Client: A tyrosine stands out among the leucines and glutamines of a helix in this target, the YokE-like PH domain-containing protein from Enterococcus asini.

The target sequence is: MENVTDFQQVFSPTQQFLLLQAYVDQVLTEAELLNFSLLETTDQVPVVFYSKGMLVITPAVDFDQFSHAFYPAKDLGLRQAQEKLEITASTGHWELAFQDEAEARQMKADLTYLLQQTAEQ

The starting nanobody is: QWQLVESGGGLVQAGGSLRLSCTASGFTISRLLLGWYRQTAGNEREWVAFIFRYDNTAYADSVKGRFTISRDNAKNTVYLQMNSLKPEDTAVYYCAAIDLLRGRFSWGQGTPVTVSS

A model of the two together, with the target as the first chain:
């Protein structure tokens, strides 16, 4: 019998993260998985930066399904404000927060380098 | 049709070992998240282990160091090696194949494991 019924699966925070990681593994190619960043916005939205751009990931309430929106690297702007990094696209904006300005500056540099690889392709 | 069939369960004394197998038909396991869960009567299924697309693994704390998940893509089969078994490992064990892109969790029928003290 196919288990199509919701059997009330409650995923722990650890399992939720593992399922999110597995989703990323299922979306990105093997080459893309060598260099990407999985981050969380200040309003707890999972985002993935990789060579082609950014995925904004939407887990289902039960964490049994995931979807994403894709923003190509050329559509993204990164702007640091103190310990925060603002991400803008033509149709959205997001915010990351870090411990201090040095971390935010380093992350901006890392993401800028990662996203520039798309311009060479 | 996606099907998963577990085997290898049985009765074993505490301290013993069992190897569970789960063979998929109708789909290829190589890119999926694969896992084992277990269930005792009246309880929700408890997560035991995951093996990821590129063979990274994760385990529940209660089995870490005793259980090993693995797979053989050529045989379309996932395994759970269970060592140093305890009576509290007694449960029906289910394998799972999880396609998060399509939101499909597929389960086998379960294979019972009883660990006697």
């Amino acid at each position: 019998m196919e288990n199509v019924t919701d059997f009330q699966q409650v995923f722990s925070p650890t399992q939720q993260f593992l399922l999110l990681q597995a989703y990323v593994d299922q979306v990105l190619t093997e080459a893309e998985l060598l260099n990407f960043s999985l981050l969380e916005t200040t309003d707890q939205v999972p985002v993935v930066f990789y060579s082609k751009g950014m995925l904004v990931i939407t887990p289902a309430v039960d964490f049994d399904q995931f979807s994403h929106a894709f923003y190509p690297a050329k559509d993204l702007g990164l702007r640091q404000a103190q310990e925060k990094l603002e991400i803008t696209a033509s149709t959205g904006h997001w915010e990351l927060a870090f411990q201090d300005e040095a971390e935010a500056r380093q992350m901006k540099a890392d993401l800028t380098y990662l996203l520039q690889q798309t311009a060479e392709q | 049709q996606w099907q998963l069939v577990e085997s290898g369960g049985g009765l074993v004394q505490a301290g013993g070992s069992l190897r569970l197998s789960c063979t998929a038909s109708g789909f290829t396991i190589s890119r999926l998240l694969l896992g084992w869960y277990r269930q005792t009567a009246g309880n929700e299924r408890e997560w035991v282990a995951f093996i990821f697309r590129y063979d990274n693994t994760a385990y529940a704390d209660s089995v870490k160091g005793r259980f090993t998940i693995s797979r053989d893509n050529a045989k379309n089969t996932v395994y759970l090696q269970m060592n140093s078994l305890k009576p509290e490992d007694t449960a029906v064990y289910y394998c799972a194949a999880i396609d998060l892109l399509r939101g499909r969790f597929s389960w086998g029928q379960g294979t019972p494991v009883t660990v006697s003290s």

Consultant: That is target Tyr23, on the helix the nanobody faces. All structures and effects here are computed predictions, with no binding measured.

Client: Binder Leu33, in CDR1, rests on target Ala22. What does Leu33→Phe do?

Consultant: It gives a predicted loss. The variant has no reliable pose, so I can only infer that the ring is too bulky.

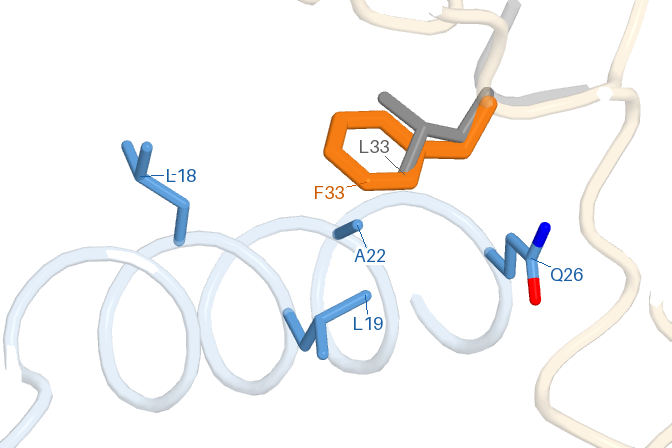
Leu33→Phe near target Leu18, Leu19 and Ala22, with the old side chain gray, the new one orange and target residues blue. Throughout, dashed lines are the polar contacts of just the one model drawn; the text goes by what most predictions agree on, which may be fewer bonds.

Client: In CDR3, binder Asp99 only grazes target Gln26. What about Asp99→Lys?

Consultant: The predicted loss is large, and no dependable pose emerges. So slight a contact doesn't explain it; reversing the charge may disturb the loop's shape.

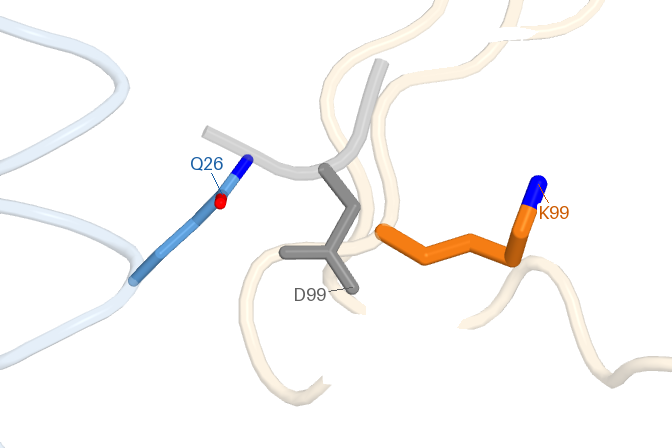
Asp99→Lys laid onto the earlier design's pose, beside target Gln26.

Client: And Leu101→Val? That leucine lies against target Tyr23 and Gln26.

Consultant: The modelled interaction gets stronger, making this the working design. Valine keeps the Tyr23 contact, and its backbone hydrogen-bonds to target Gln65. The shorter side chain probably lets the loop settle better.

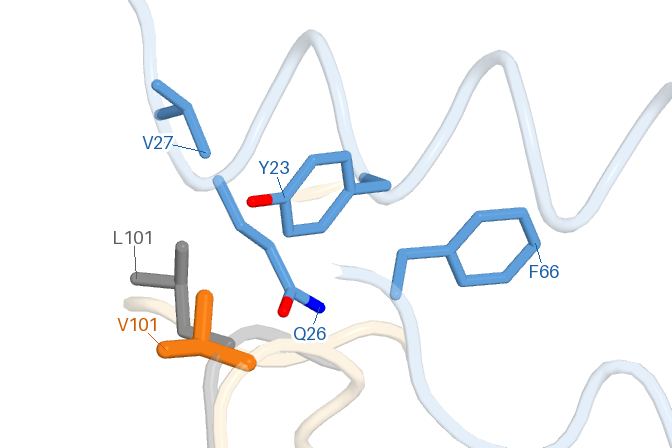
Leu101→Val beside target Tyr23, Gln26 and Val27.

Client: With that valine on target Tyr23 and Gln65, how does Val101→Lys compare?

Consultant: The predicted effect is negative, so valine stays. Lysine keeps both contacts and adds a hydrogen bond to the backbone of target Gln26, but confining a flexible, charged chain may cost more than that returns.

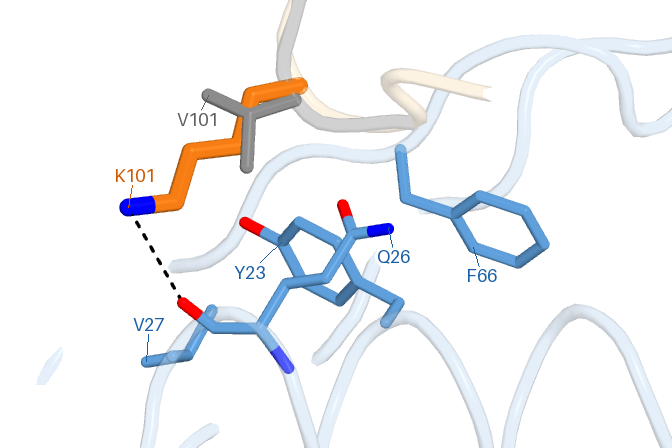
Val101→Lys beside target Tyr23, Gln26 and Val27.

Client: Binder Phe50, in CDR2, meets target Leu18 and Leu19. What happens with Phe50→Trp?

Consultant: The modelled interaction weakens. Tryptophan touches target Phe11, Gln15 and Leu19, while binder Trp47 and Ala58 lose target Leu18. The larger ring seems to disrupt the packing around that leucine.

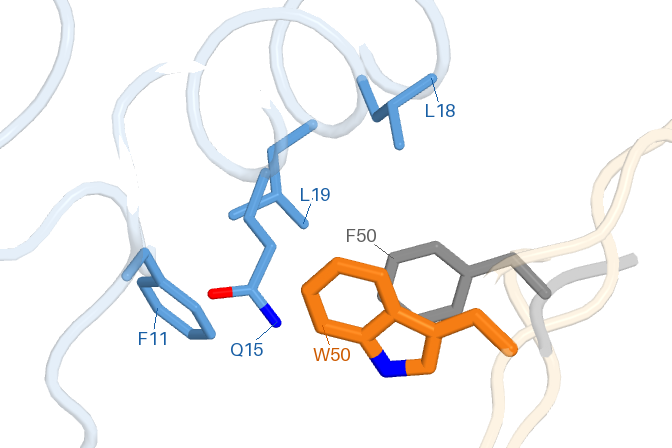
Phe50→Trp among target Phe11, Gln15, Leu18 and Leu19.

Client: What of Phe52→Trp, where phenylalanine spans target Leu18, Gln21, Ala22 and Asp25?

Consultant: That brings a large predicted loss. Tryptophan keeps Ala22 and Asp25, hydrogen-bonding to the latter, but gives up Leu18 and Gln21. The bond apparently cannot replace a close fit along the helix.

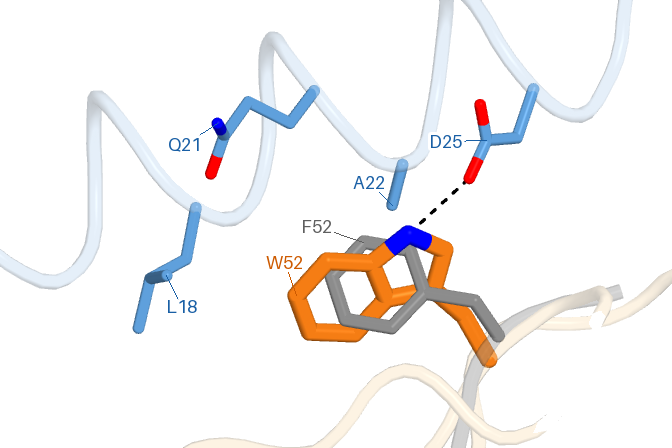
Phe52→Trp against target Leu18, Gln21, Ala22 and Asp25.

Client: Binder Leu100 nestles among target Leu19, Ala22, Tyr23 and Phe66, its backbone bonding to Gln26 and Phe66. What follows from Leu100→Gly?

Consultant: The predicted effect is strongly negative, and the binder's placement becomes uncertain. Glycine presumably leaves that hydrophobic pocket empty and loosens the loop.

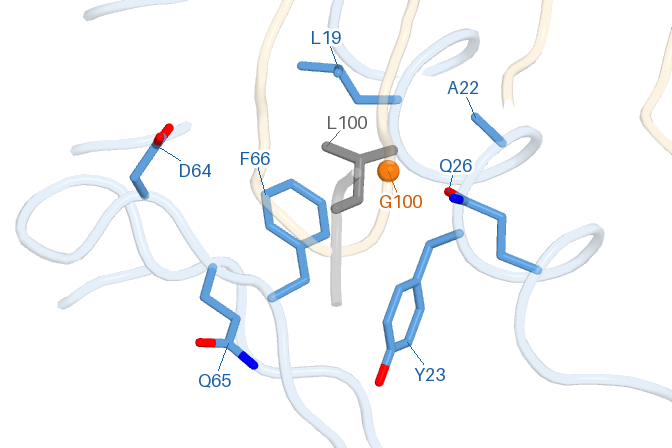
Leu100→Gly among target Leu19, Ala22, Tyr23 and Phe66.

Client: Binder Arg31 just brushes target Gln26. Does Arg31→Lys matter?

Consultant: The modelled interaction is essentially unchanged, and arginine stays. Lysine makes the same marginal contact with the same charge, which may be why.

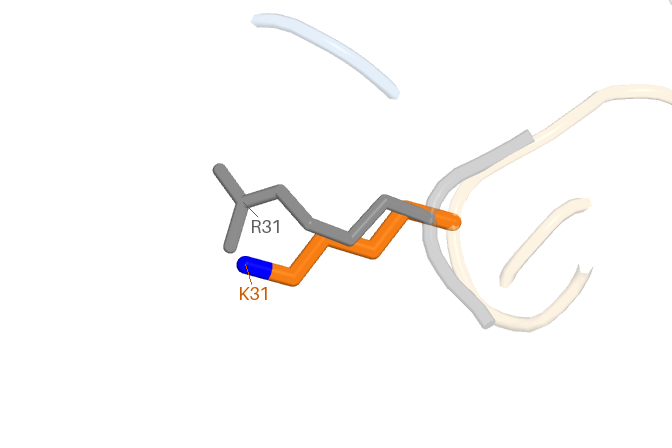
Arg31→Lys, with no target residue near enough to draw.

Client: Binder Phe105 contacts target Phe11 and Asp64. How does Phe105→Ile fare?

Consultant: It is a predicted gain and joins the working design. Isoleucine keeps only Phe11, but binder Ile98 now reaches target Leu19, and binder Leu100 packs against target Gln26. A smaller hydrophobic residue may let its neighbours sit closer.

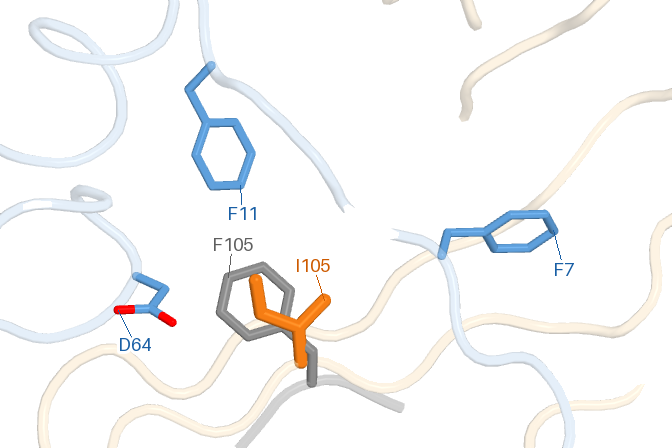
Phe105→Ile near target Phe7, Phe11 and Asp64.

Client: Back at binder Leu33, on target Ala22, what about Leu33→Gly?

Consultant: The modelled interaction gets much weaker. Glycine merely skims target Gln26, and binder Tyr37 loses a hydrogen bond to target Gln15. Leucine likely fills a space over the small alanine that glycine leaves open.

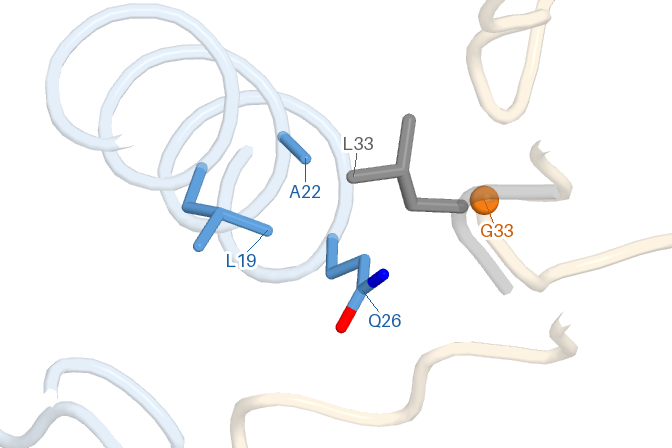
Leu33→Gly near target Leu19, Ala22 and Gln26.

Client: And Phe50→Met? In the working design, that ring sits on target Leu18.

Consultant: A large loss is predicted. Methionine still touches Leu18, and although binder Arg45 loses target Phe7, the contacts hardly explain the size. The position may need phenylalanine's particular shape and rigidity.

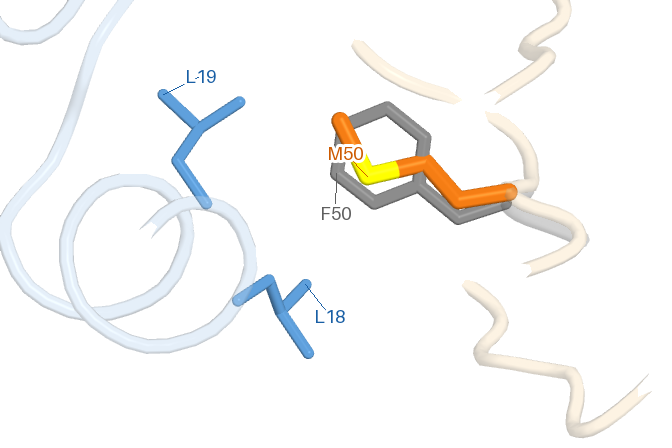
Phe50→Met beside target Leu18 and Leu19.

Client: Binder Arg104 scarcely reaches target Asp64. What does Arg104→Lys change?

Consultant: The predicted effect is neutral, so arginine remains. Lysine is equally peripheral, suggesting that either positive side chain serves.

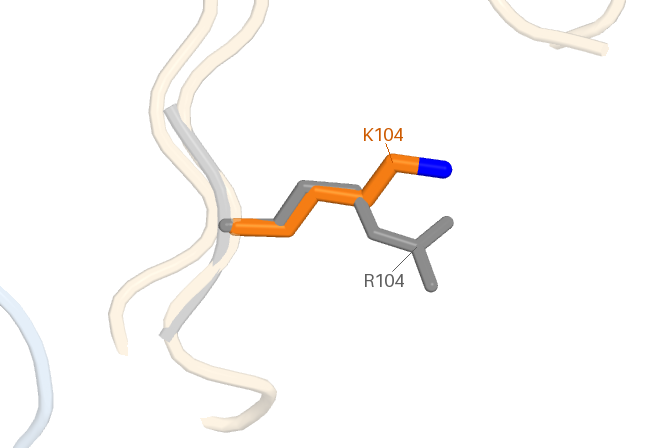
Arg104→Lys, with no target residue within drawing distance.

Client: Suppose Asp99→Leu and Val101→Ile come together. The aspartate grazes target Gln26 and Asp64, while the valine contacts target Tyr23 and Gln65.

Consultant: Together they produce a large predicted loss. The pose shifts: Leu99 hardly meets the target, and Ile101 keeps Tyr23 without the backbone bond to Gln65. Removing the aspartate may again unsettle CDR3, but the two effects cannot be separated.

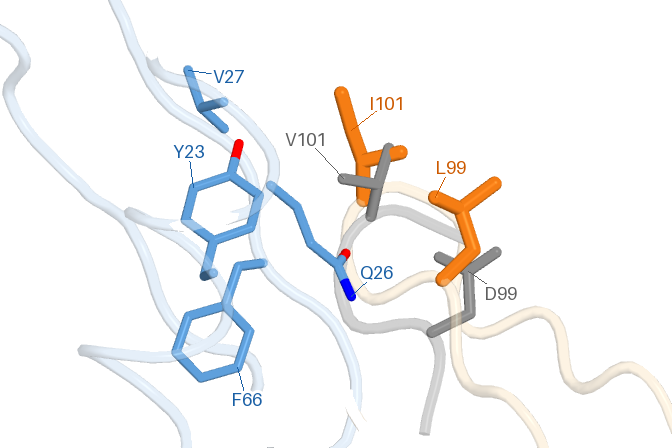
Asp99→Leu and Val101→Ile with target Tyr23, Gln26 and Phe66.

Client: What about Arg53→Phe with Tyr54→Leu? The arginine lies on target Asp25 and bonds to the backbones of Asp25 and Gln26; the tyrosine covers target Glu30 and Leu33.

Consultant: The predicted effect is positive, and both enter the working design. Phe53 spans target Asp25, Glu30 and Leu33, the last of which binder Leu54 only brushes. The pose shifts, and binder Arg31 bonds to the backbones of target Asp25 and Leu28. Plausibly the ring takes over the tyrosine's packing while Arg31 supplies the polar contacts, though neither substitution earns the credit alone.

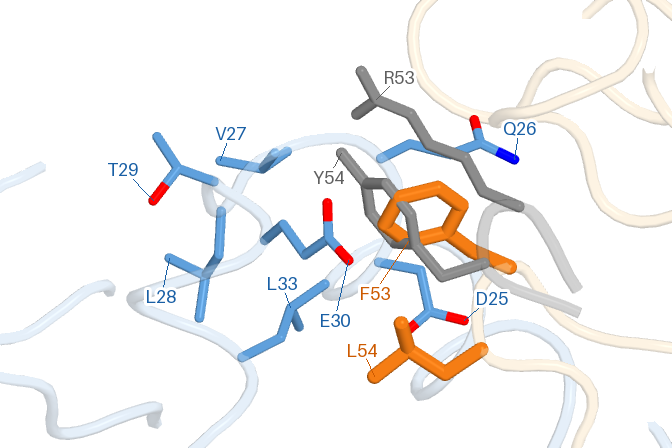
Arg53→Phe and Tyr54→Leu near target Asp25, Leu28, Glu30 and Leu33.

Client: How does Phe53→Arg do alongside Leu100→Gly? The ring covers target Asp25, Glu30 and Leu33, and the leucine occupies the pocket by target Tyr23.

Consultant: The modelled interaction becomes far weaker. Arg53 bonds to the backbones of target Asp25 and Leu28 but misses Glu30 and Leu33. Gly100 keeps its backbone bonds and none of its packing. Lost side-chain contact at either position could contribute.

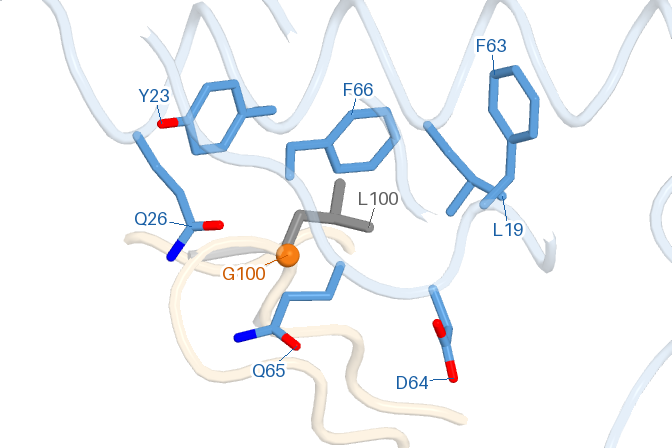
Leu100→Gly near target Leu19, Tyr23, Gln26 and Phe66.

Client: And if Leu100→Gly, in that same pocket, accompanies Gly103→Val? Binder Gly103 lightly touches target Asp64 and Gln65.

Consultant: The predicted effect is sharply negative. In a shifted pose, Val103 meets target Phe7, Phe11, Gln65 and Phe66, while Gly100 retains only its bond to target Gln26. Binder Trp47 and Phe52 both lose target Leu18. The new packing apparently cannot offset what is lost.

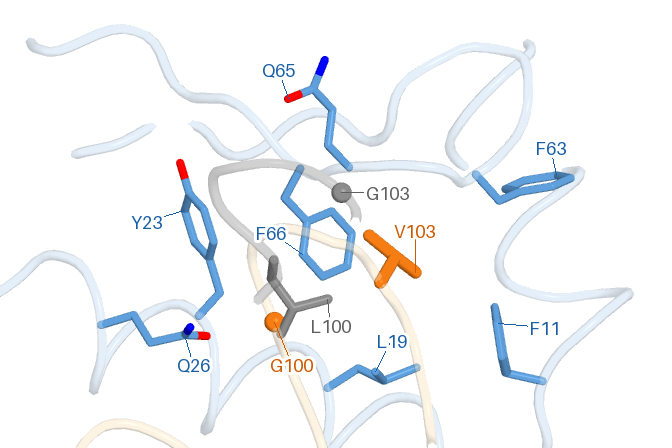
Leu100→Gly and Gly103→Val among target Phe11, Tyr23, Gln65 and Phe66.

Client: What does Leu33→Tyr do where the binder meets target Ala22?

Consultant: It causes a large predicted loss, leaving no trustworthy pose. Taken with phenylalanine and glycine, this suggests a space suited to a medium aliphatic side chain.

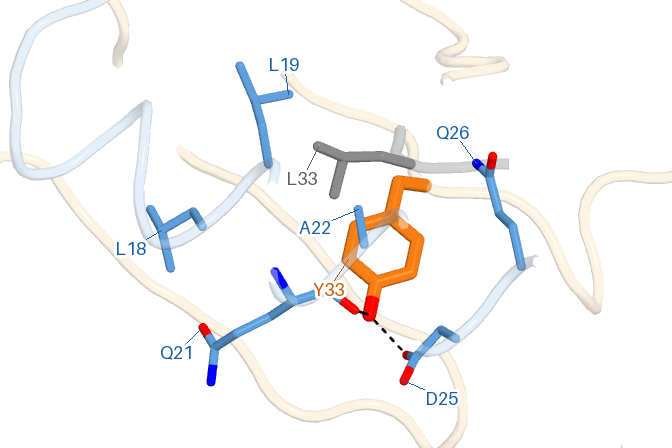
Leu33→Tyr near target Leu18, Ala22, Asp25 and Gln26.

Client: Binder Arg102 makes only glancing contact with target Gln65. What about Arg102→Pro?

Consultant: The modelled interaction gets weaker. Proline's backbone bonds to Gln65, but binder Val101 loses its own bond there, and binder Leu100 loses its bond to target Phe66. The rigid ring probably bends the loop out of register.

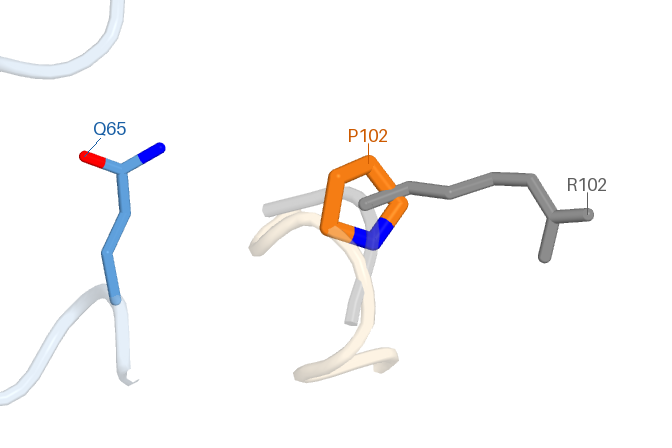
Arg102→Pro beside target Gln65.

Client: And Leu100→Val? That leucine now touches target Leu19, Ala22, Tyr23, Asp64 and Phe66.

Consultant: The prediction stays about level, so leucine is retained. Valine keeps the backbone bonds and all the packing except Asp64, suggesting that it fills enough of the pocket.

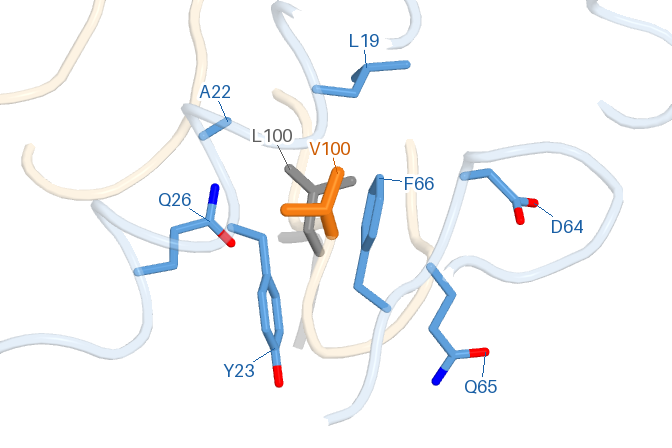
Leu100→Val among target Leu19, Ala22, Tyr23 and Phe66.

Client: Which design comes out best overall?

Consultant: The one carrying Arg53→Phe, Tyr54→Leu, Leu101→Val and Phe105→Ile. It shows a large predicted gain over the start, with a confidently modelled interface.

Its sequence is: QWQLVESGGGLVQAGGSLRLSCTASGFTISRLLLGWYRQTAGNEREWVAFIFFLDNTAYADSVKGRFTISRDNAKNTVYLQMNSLKPEDTAVYYCAAIDLVRGRISWGQGTPVTVSS

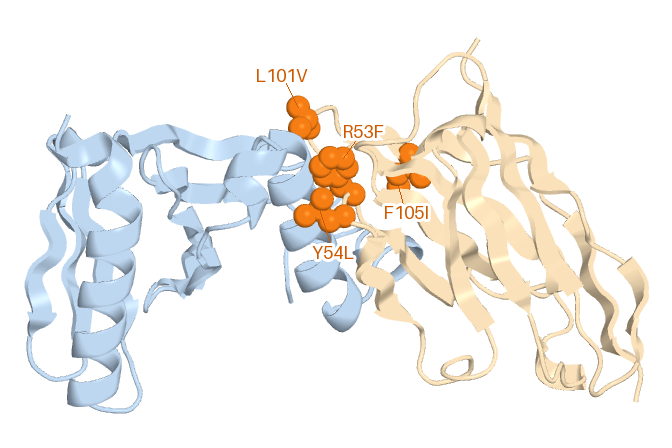
The final complex, with the target pale blue, the binder pale orange and side chains that differ from the start as orange spheres.

Client: So what does this target want from a binder?

Consultant: The predictions favor closely sized hydrophobic side chains along its helix. On the binder, that means leucine at 33 over target Ala22, and phenylalanines at 50 and 52 around target Leu18, supported by framework Trp47 and Ala58. Binder Phe53, paired with Leu54, carries the packing out to target Glu30 and Leu33.

In CDR3, they favor leucine or valine at 100 in the pocket by target Tyr23 and Phe66, valine at 101 and isoleucine at 105. The loop's backbone should keep its bonds to target Gln26, Gln65 and Phe66, and binder Asp99 seems worth retaining despite its slight contact.

They disfavor glycine at binder positions 33 and 100, aromatics at 33, tryptophan at 50 or 52, methionine at 50, lysine at 99 or 101, and proline at 102.